The target is a DUF2017 family protein from an Acidimicrobiales bacterium.

Target sequence: MFGRRVRRHRSGNYTLRIDDQERLLLEHLIPQLRELLMATGPSGAVPEAARRLFPVAYVDEENLEAEYQSLMRDDLLRRRLEQLELLEETLTRDQVSEEELDAWIGAVNDLRLVLGTRLDVSEEDPPALDPTDPDSAPYAVYLYLGDLLGELVAARMD

Starting minibinder sequence: MSEERIKIFREILSRFKNPNPLIGLLVEKAEKKLDKGDPSVQDAITLILQLAQFNEYDRKRKQ

Modelled complex:
């Protein structure tokens, strides 16, 4: 099913076939991520929901990890906010540049990681959608974001 | 970009010897960005680590 929502164009731009409901969903999620990122402190105070946005680079190497985070944290936070703003600015477009697509990838992945953290989900035990369970809607959004991310990355790699 | 960051990023990328096809392609793109000194390589490194580590976070929490 690759290429359903996102395809590489001969011009080097990318065509987005994302309907109005999908765009409205993303529009509603963007301010929540922005607020979470703005709450992240420069000295390493990271809200629980954002912990996966700042991945560990050195497992079981406390001194190397502290040095890595000291070097990277502020730049990473700034880049996340920049990409989120670019996603917001391009949300209604049918075509985006390579740089704009990279911002979609980063921001959609951030949204997915935050929601996945809040829902306590994993790739090894993905949620099953049960239409009789009234609480299935947040899991459906999580799965949607994963599908969109996969299509964005696949198109970027063509 | 500092020489220190370049060494760190090359070391991180070198860890992915037999990645799945998606991560493998992301590593190739990240290496090209690193060769150019493109600061957006940091975004690529972060994405690669996030994708590789997602299941590890879950495994630790369920132990």
């Amino acid at each position: 099913m690759f290429g359903r929502r996102v395809r590489r164009h001969r011009s080097g731009n990318y065509t987005l076939r994302i309907d109005d409901q999908e765009r409205l969903l993303l529009e509603h999620l963007i301010p929540q991520l922005r607020e979470l990122l703005m709450a992240t402190g420069p000295s390493g105070a990271v809200p629980e929901a954002a912990r996966r946005l700042f991945p560990v680079a050195y497992v079981d190497e406390e001194n190397l990890e502290a040095e890595y985070q000291s070097l990277m944290r502020d730049d990473l936070l700034r880049r996340r906010l920049e990409q989120l703003e670019l996603l917001e600015e391009t949300l209604t477009r049918d075509q985006v540049s390579e740089e704009e697509l990279d911002a979609w990838i980063g921001a959609v992945n951030d949204l997915r990681l935050v929601l996945g953290t809040r829902l306590d989900v994993s790739e090894e035990d993905p949620p099953a959608l049960d239409p009789t369970d009234p609480d299935s809607a947040p899991y459906a959004v999580y799965l949607y974001l994963g599908d969109l991310l996969g299509e964005l990355v696949a198109a970027r790699m063509d | 970009m500092s020489e220190e960051r370049i060494k760190i990023f090359r070391e991180i990328l070198s860890r992915f010897k037999n990645p799945n096809p998606l991560i493998g392609l992301l590593v190739e793109k990240a290496e090209k960005k690193l060769d150019k000194g493109d600061p957006s390589v940091q975004d690529a490194i972060t994405l690669i680590l996030q994708l590789a580590q997602f299941n590890e976070y879950d495994r630790k929490r369920k132990q």

Every structure and every effect on binding described here was computed, not measured.

## Variant 1: Lys33Arg

Lys33, in the binder's second helix, lay near the target's Arg156, which is also positively charged. The predicted effect of Lys33Arg was neutral, and the starting design was kept. Arginine preserved the charge, so any repulsion probably persisted.

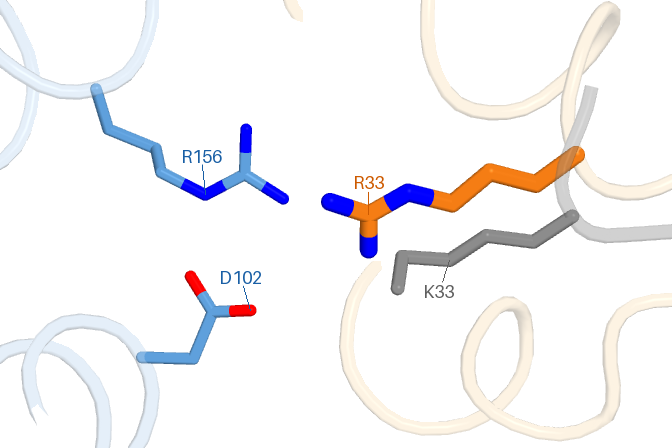
Lys33Arg beside the target's Asp102 and Arg156, with the old side chain in gray, the new one in orange and target residues in blue. Here and below, any dashes link polar atoms that lie close in one sampled model; the text follows the consensus of the predictions, so the two can differ.

## Variant 2: Gln42Glu

In the binder's third helix, Gln42 rested against the target's Met72. Gln42Glu was predicted to diminish binding and was dropped. The complex could not be modelled reliably, so any explanation is tentative, but a negative charge may be unwelcome beside hydrophobic Met72 and acidic Asp75.

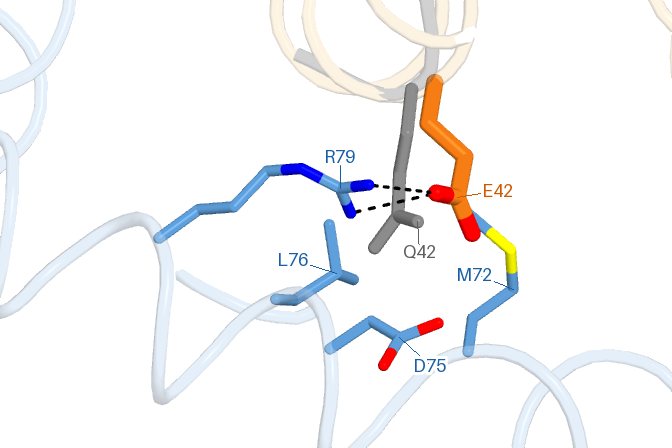
Gln42Glu with the target's Met72, Asp75, Leu76 and Arg79.

## Variant 3: Leu47Lys

Leu47, also in the third helix, lay against the target's Asn109. For Leu47Lys the predicted effect was negative, and the mutation was discarded. The variant's placement on the target was uncertain. Lysine is costly to shield from water, which may make it a poor substitute for a leucine within the interface.

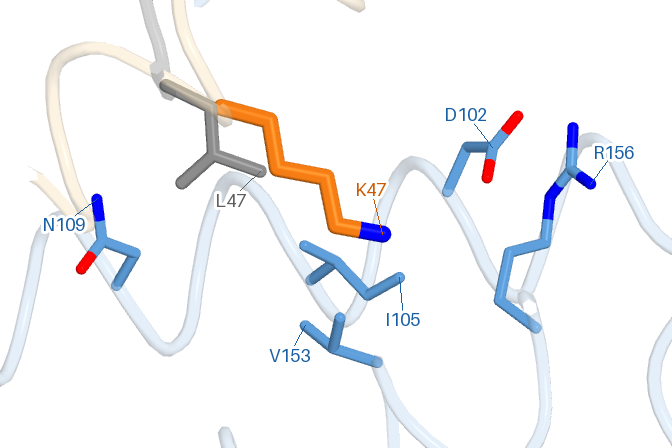
Leu47Lys, overlaid on the earlier design's pose, with the target's Asp102, Ile105, Asn109, Val153 and Arg156.

## Variant 4: Asn55Ser

The binder's Asn55, in the third helix, only grazed Glu123 and Glu124 in a target loop. Asn55Ser left predicted binding essentially unchanged and was not adopted. Serine made no lasting contact with the target, but there had probably been little to lose.

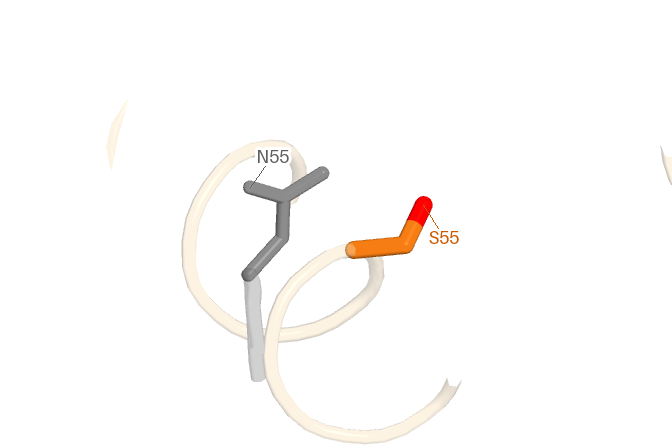
Asn55Ser, with the old binder overlaid on the new pose and no target residue near enough to draw.

## Variant 5: Leu22Gly

Leu22, in the binder's second helix, made hydrophobic contact with the target's Val153. Removing the side chain with Leu22Gly had no clear predicted effect, so leucine stayed. Glycine lost the contact, while the binder's Arg5 settled against the target's Met72 and Gln42 formed a hydrogen bond to the Met72 backbone. Either these gains compensated or the Val153 contact contributed little.

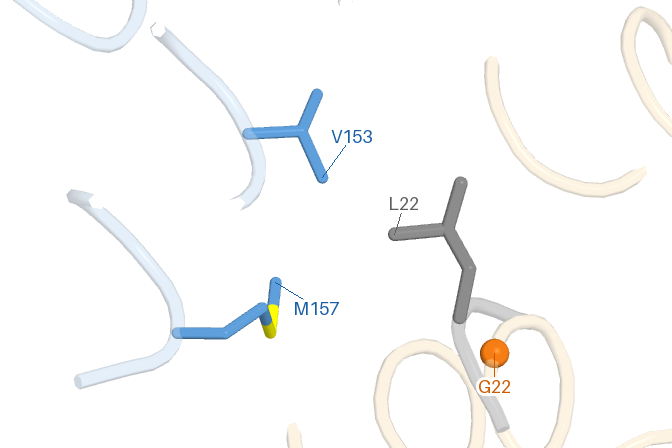
Leu22Gly with the target's Val153 and Met157.

## Variant 6: Arg5Met

From the binder's first helix, Arg5 formed a salt bridge with the target's Asp75 and a hydrogen bond to the backbone of Leu71. Arg5Met was predicted to neither boost nor diminish binding and was set aside. Methionine merely brushed Leu71. Polar interactions often gain little over contact with water, which may explain why these could be spared.

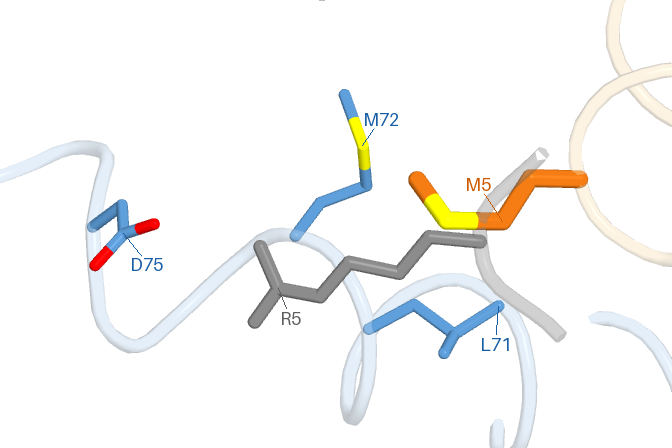
Arg5Met with the target's Leu71, Met72 and Asp75.

## Variant 7: Asn55Arg

Asn55Arg put a long, positive side chain where the binder's asparagine had skimmed the target's Glu123 and Glu124. The predicted effect was negligible, and the starting design remained the best so far. Arginine made only glancing contact with Glu123 and no salt bridge. As with serine, the position seemed too peripheral to matter much.

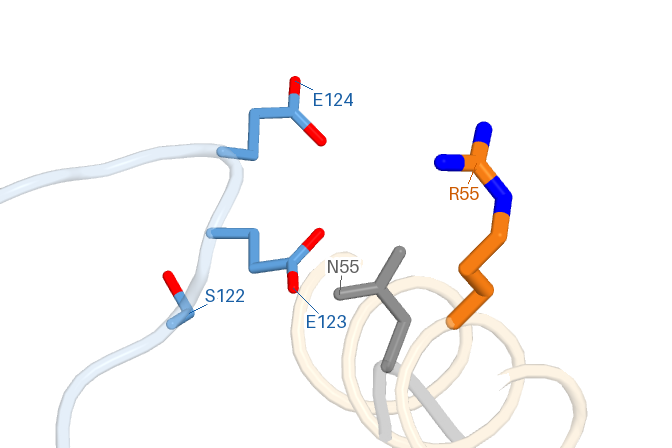
Asn55Arg with the target's Ser122, Glu123 and Glu124.

## Variant 8: Arg15Glu

Arg15, in the binder's first helix, donated a hydrogen bond to the backbone of the target's Ala57. Reversing its charge with Arg15Glu made little difference to predicted binding, and arginine was retained. Glutamate had no persistent target contact, and the binder's Gln42 left the target's Met72. However, the binder's Arg5, Ile12 and Leu47 gained contacts with Met72, Ala57 and Ile105, respectively, perhaps balancing the losses.

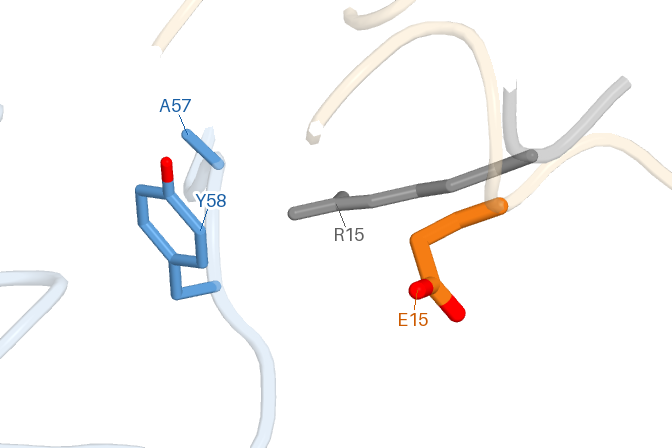
Arg15Glu with the target's Ala57 and Tyr58.

## Variant 9: Phe54Leu

The ring of Phe54, in the binder's third helix, nestled among the target's Arg52, Leu113, Ser122 and Glu123. Phe54Leu came out neutral in the prediction and was not kept. The smaller leucine held on only to Arg52, suggesting that the ring contributed less than its broad footprint implied.

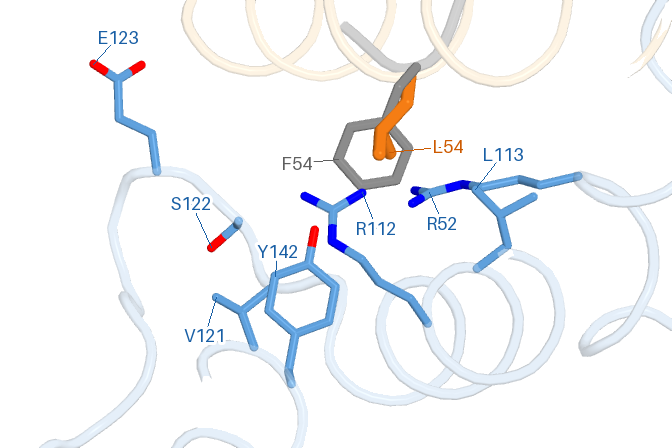
Phe54Leu with target residues including Arg52, Leu113, Ser122 and Glu123.

## Variant 10: Tyr57Leu

Further along the same helix, the binder's Tyr57 leaned on the target's Arg52. With Tyr57Leu, predicted binding hardly moved, so tyrosine stayed. Leucine scarcely reached Arg52. Aromatic rings can pair favorably with arginine, but this pairing appeared dispensable.

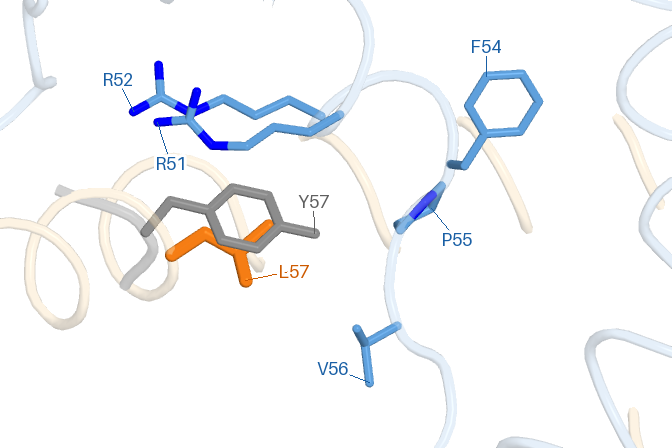
Tyr57Leu with the target's Arg51, Arg52, Phe54, Pro55 and Val56.

## Variant 11: Lys29Trp

Lys29, in the binder's second helix, held its positive charge near the target's Arg156. Lys29Trp was predicted to boost binding, and this variant became the best design so far. Tryptophan spread across the target's Asp102, Ile105, Arg156 and Met157, and the binder's Leu25 gained contact with Val153. The mutation probably helped in two ways, removing a repulsion and supplying a broad ring suited to both hydrophobic side chains and arginine.

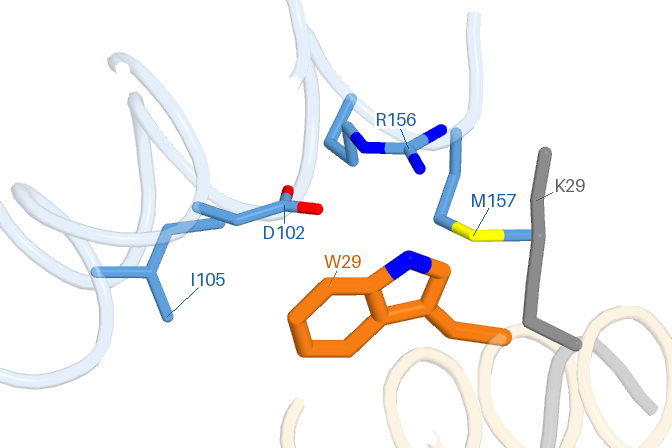
Lys29Trp with the target's Asp102, Ile105, Arg156 and Met157.

## Variant 12: Gln50Glu

In the third helix of the Trp29 design, Gln50 formed hydrogen bonds with the target's Asn109 and the backbone of Leu53, while fitting against Leu53, Pro55 and Leu113. The predicted effect of Gln50Glu was negative, and glutamine was kept. No dependable model of the complex emerged. Glutamate has nearly the same shape but cannot donate a hydrogen bond to a backbone carbonyl, and its charge would plausibly be unfavorable in this enclosed site near the target's Asp110.

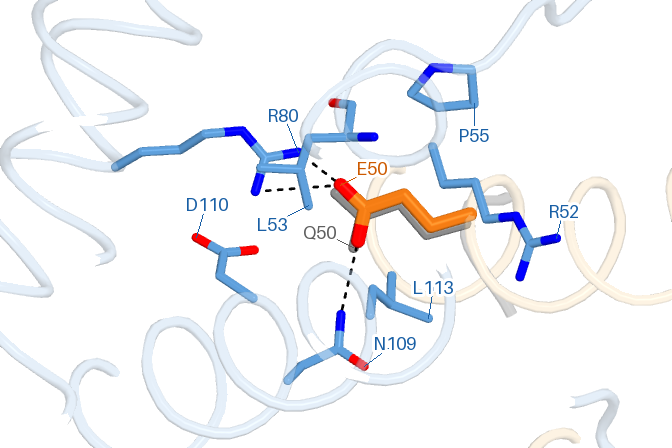
Gln50Glu with target residues including Leu53, Pro55, Asn109, Asp110 and Leu113.

## Variant 13: Tyr57Glu

In the best design so far, the binder's Tyr57 lay against the target's Arg51 and formed a hydrogen bond with it. Tyr57Glu had no appreciable predicted effect and was not carried forward. Glutamate formed salt bridges with Arg51 and Arg52, while the binder's Phe54 lost contact with the target's Leu113. Taken with the leucine variant, this suggested a tolerant position where even complementary charge brought no net gain.

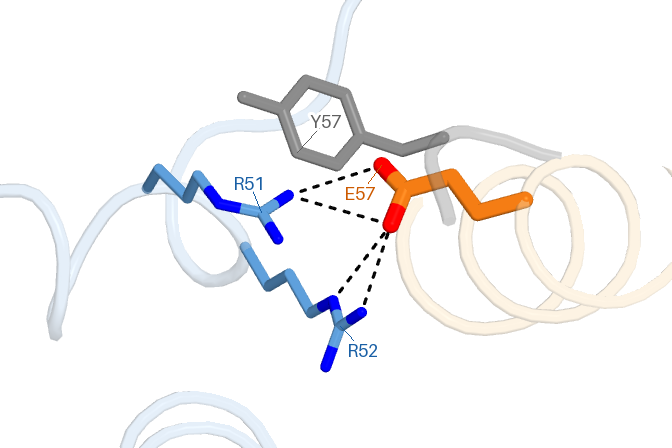
Tyr57Glu with the target's Arg51 and Arg52.

## Variant 14: Lys62Phe

Lys62, near the end of the binder's third helix, had only marginal contact with the target's Ser122. For Lys62Phe the predicted effect was strongly positive, and the mutation joined Trp29 in the best design so far. Yet phenylalanine made no stable contact with the target, so the contacts do not explain the gain. An indirect effect on the binder's own helix is one possibility.

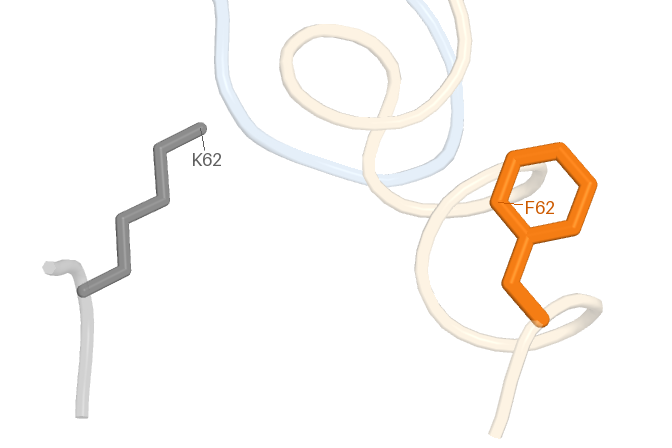
Lys62Phe, with the old binder overlaid on the new pose and no target residue within drawing range.

## Variant 15: Glu11Asp

Glu11, in the binder's first helix, formed a hydrogen bond with the target's Tyr58. Shortening it with Glu11Asp was predicted to boost binding, so Asp11 was carried forward with Trp29 and Phe62.

Aspartate kept the bond to Tyr58. The binder's Ile12 gained contact with the target's Ala57, Leu47 reached Ile105, and Gln50 added a hydrogen bond to Asp110. Meanwhile the binder's Ile8 left the target's Tyr68, and Thr46 eased away from Pro55 and Leu76. The shorter side chain may have let the binder settle into a more favorable position.

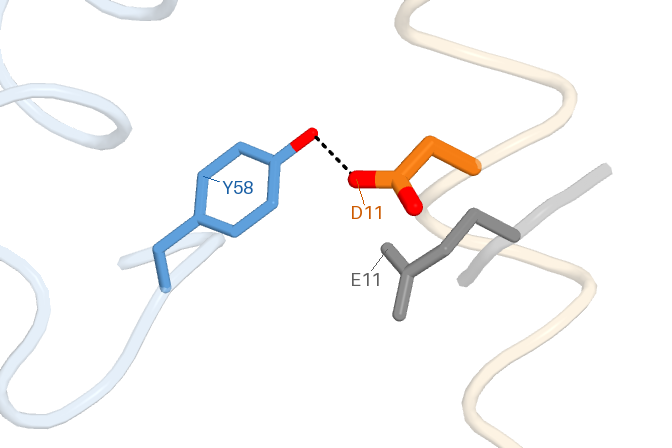
Glu11Asp with the target's Tyr58.

## Variant 16: Asp58Met

Asp58, in the binder's third helix, formed a salt bridge with the target's Arg52 and touched Ser122, though it also lay near the negative Asp120. Asp58Met was predicted to diminish binding and was rejected.

Methionine found no lasting partner. The binder's Gln42 gained contact with the target's Asp75, but Gln50 lost its bond to Asp110, Phe54 left Val121, and Asn55 left Glu123. The salt bridge may have steadied this stretch of helix, outweighing any repulsion from Asp120.

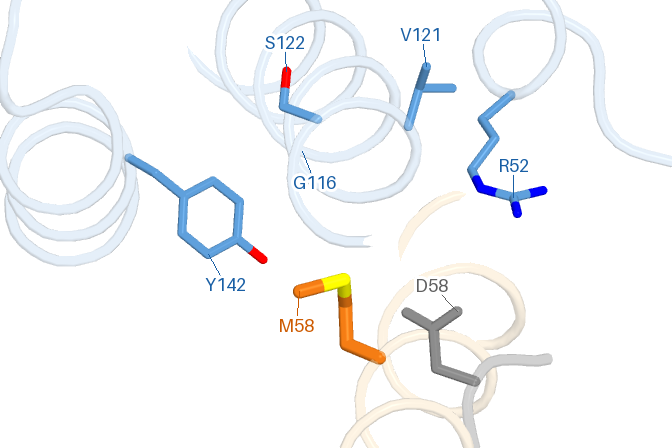
Asp58Met with target residues including Arg52, Val121 and Ser122.

## Variant 17: Thr46Ala

By this point Thr46, in the binder's third helix, only lightly touched the target's Leu53, Pro55, Leu76 and Arg80. The predicted effect of Thr46Ala was negative, so threonine stayed. Alanine still grazed Leu76 and Arg80, but the binder's Gln50 lost its bond to the target's Asp110, and Asp58 lost both its salt bridge with Arg52 and its contact with Ser122. Threonine's branched side chain may have helped seat the helix so that those interactions could form.

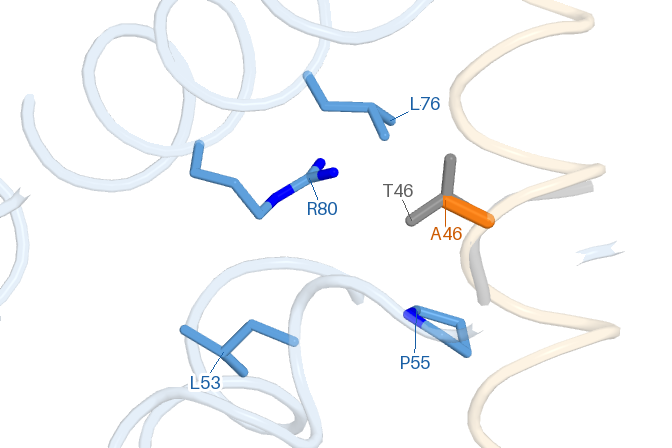
Thr46Ala with the target's Leu53, Pro55, Leu76 and Arg80.

## Variant 18: Phe54Glu

The binder's Phe54 now sat among the target's Arg52, Leu113, Val121, Ser122 and Tyr142. Phe54Glu left predicted binding about level, and phenylalanine was retained. Glutamate traded the ring's contacts for a salt bridge with the target's Arg112. The binder's Asn55 lost contact with Glu123, while its Arg61 moved away from the similarly charged Arg51 of the target. These changes may have cancelled out, although the leucine variant had already suggested that the ring was not essential.

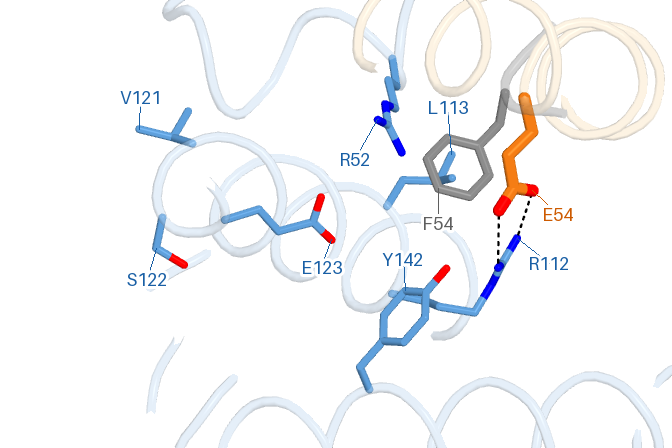
Phe54Glu with target residues including Arg52, Arg112, Leu113, Val121 and Tyr142.

## Variant 19: Gln42Asn

In the best design so far, the binder's Gln42 skimmed the target's Met72, Asp75 and Leu76. Shortening it with Gln42Asn had a negative predicted effect, and the mutation was dropped.

Asparagine rested against Met72, and the binder's Leu49 and Phe54 gained contacts with the target's Tyr68 and Gly116, respectively. However, the binder's Arg5 lost its bonds to Leu71 and Asp75, and Gln50 lost its bond to Asp110. Since Arg5 had earlier been replaceable, a broader shift in fit is a likelier cause than the loss of its bonds alone. Together with Gln42Glu, this suggested that both length and neutrality mattered here.

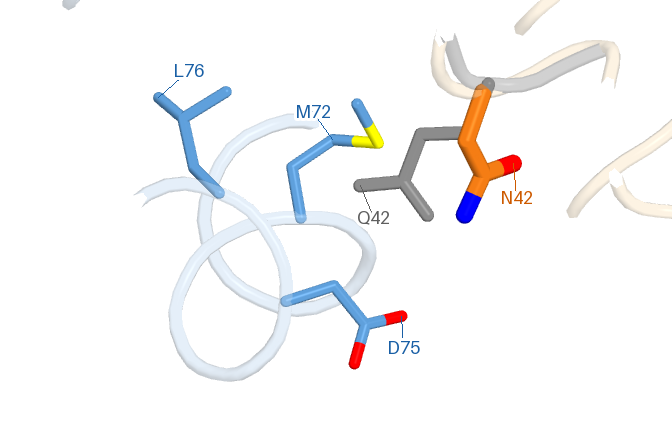
Gln42Asn with the target's Met72, Asp75 and Leu76.

## The resulting design

The best design overall came from variant 15 and carried Glu11Asp, Lys29Trp and Lys62Phe. It was predicted to bind far better than the starting design, and its interface was modelled with confidence.

Final sequence: MSEERIKIFRDILSRFKNPNPLIGLLVEWAEKKLDKGDPSVQDAITLILQLAQFNEYDRKRFQ

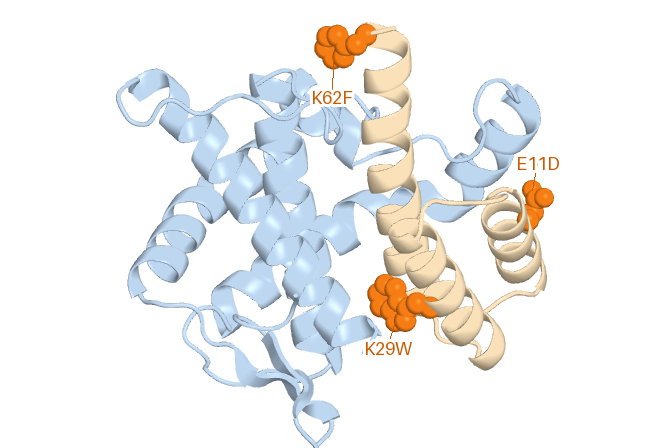
The whole final complex, with the target in pale blue, the binder in pale orange and the side chains that differ from the start as orange spheres.

## What the target wants from a binder

The predictions favor an interface built around the binder's third helix. Position 50 suits a neutral amide that can bond with the target's Leu53 backbone, Asn109 and Asp110. Around it, they favor glutamine at 42, threonine at 46, a hydrophobic leucine at 47 against the target's Ile105 and Asn109, and aspartate at 58 to pair with Arg52.

On the flanking helices, the predictions favor a large aromatic at binder position 29, covering the target's Arg156 and Met157, and a short acid at 11, bonding with Tyr58. Phenylalanine at 62 gave the largest predicted gain, for reasons the contacts leave unexplained. The final model also placed the binder's Phe9, Ile12 and Leu49 against the target's Met72, Tyr68 and Pro55, respectively, and paired Asp43 with Arg79, but these positions were never varied.

The predictions argue against placing a negative charge at binder positions 42 or 50, lysine at 47, shorter side chains at 42 or 46, or methionine in place of the acid at 58. Positions 5, 15, 22, 33, 54, 55 and 57 tolerated the substitutions tried, and new salt bridges from 54 and 57 brought no predicted benefit.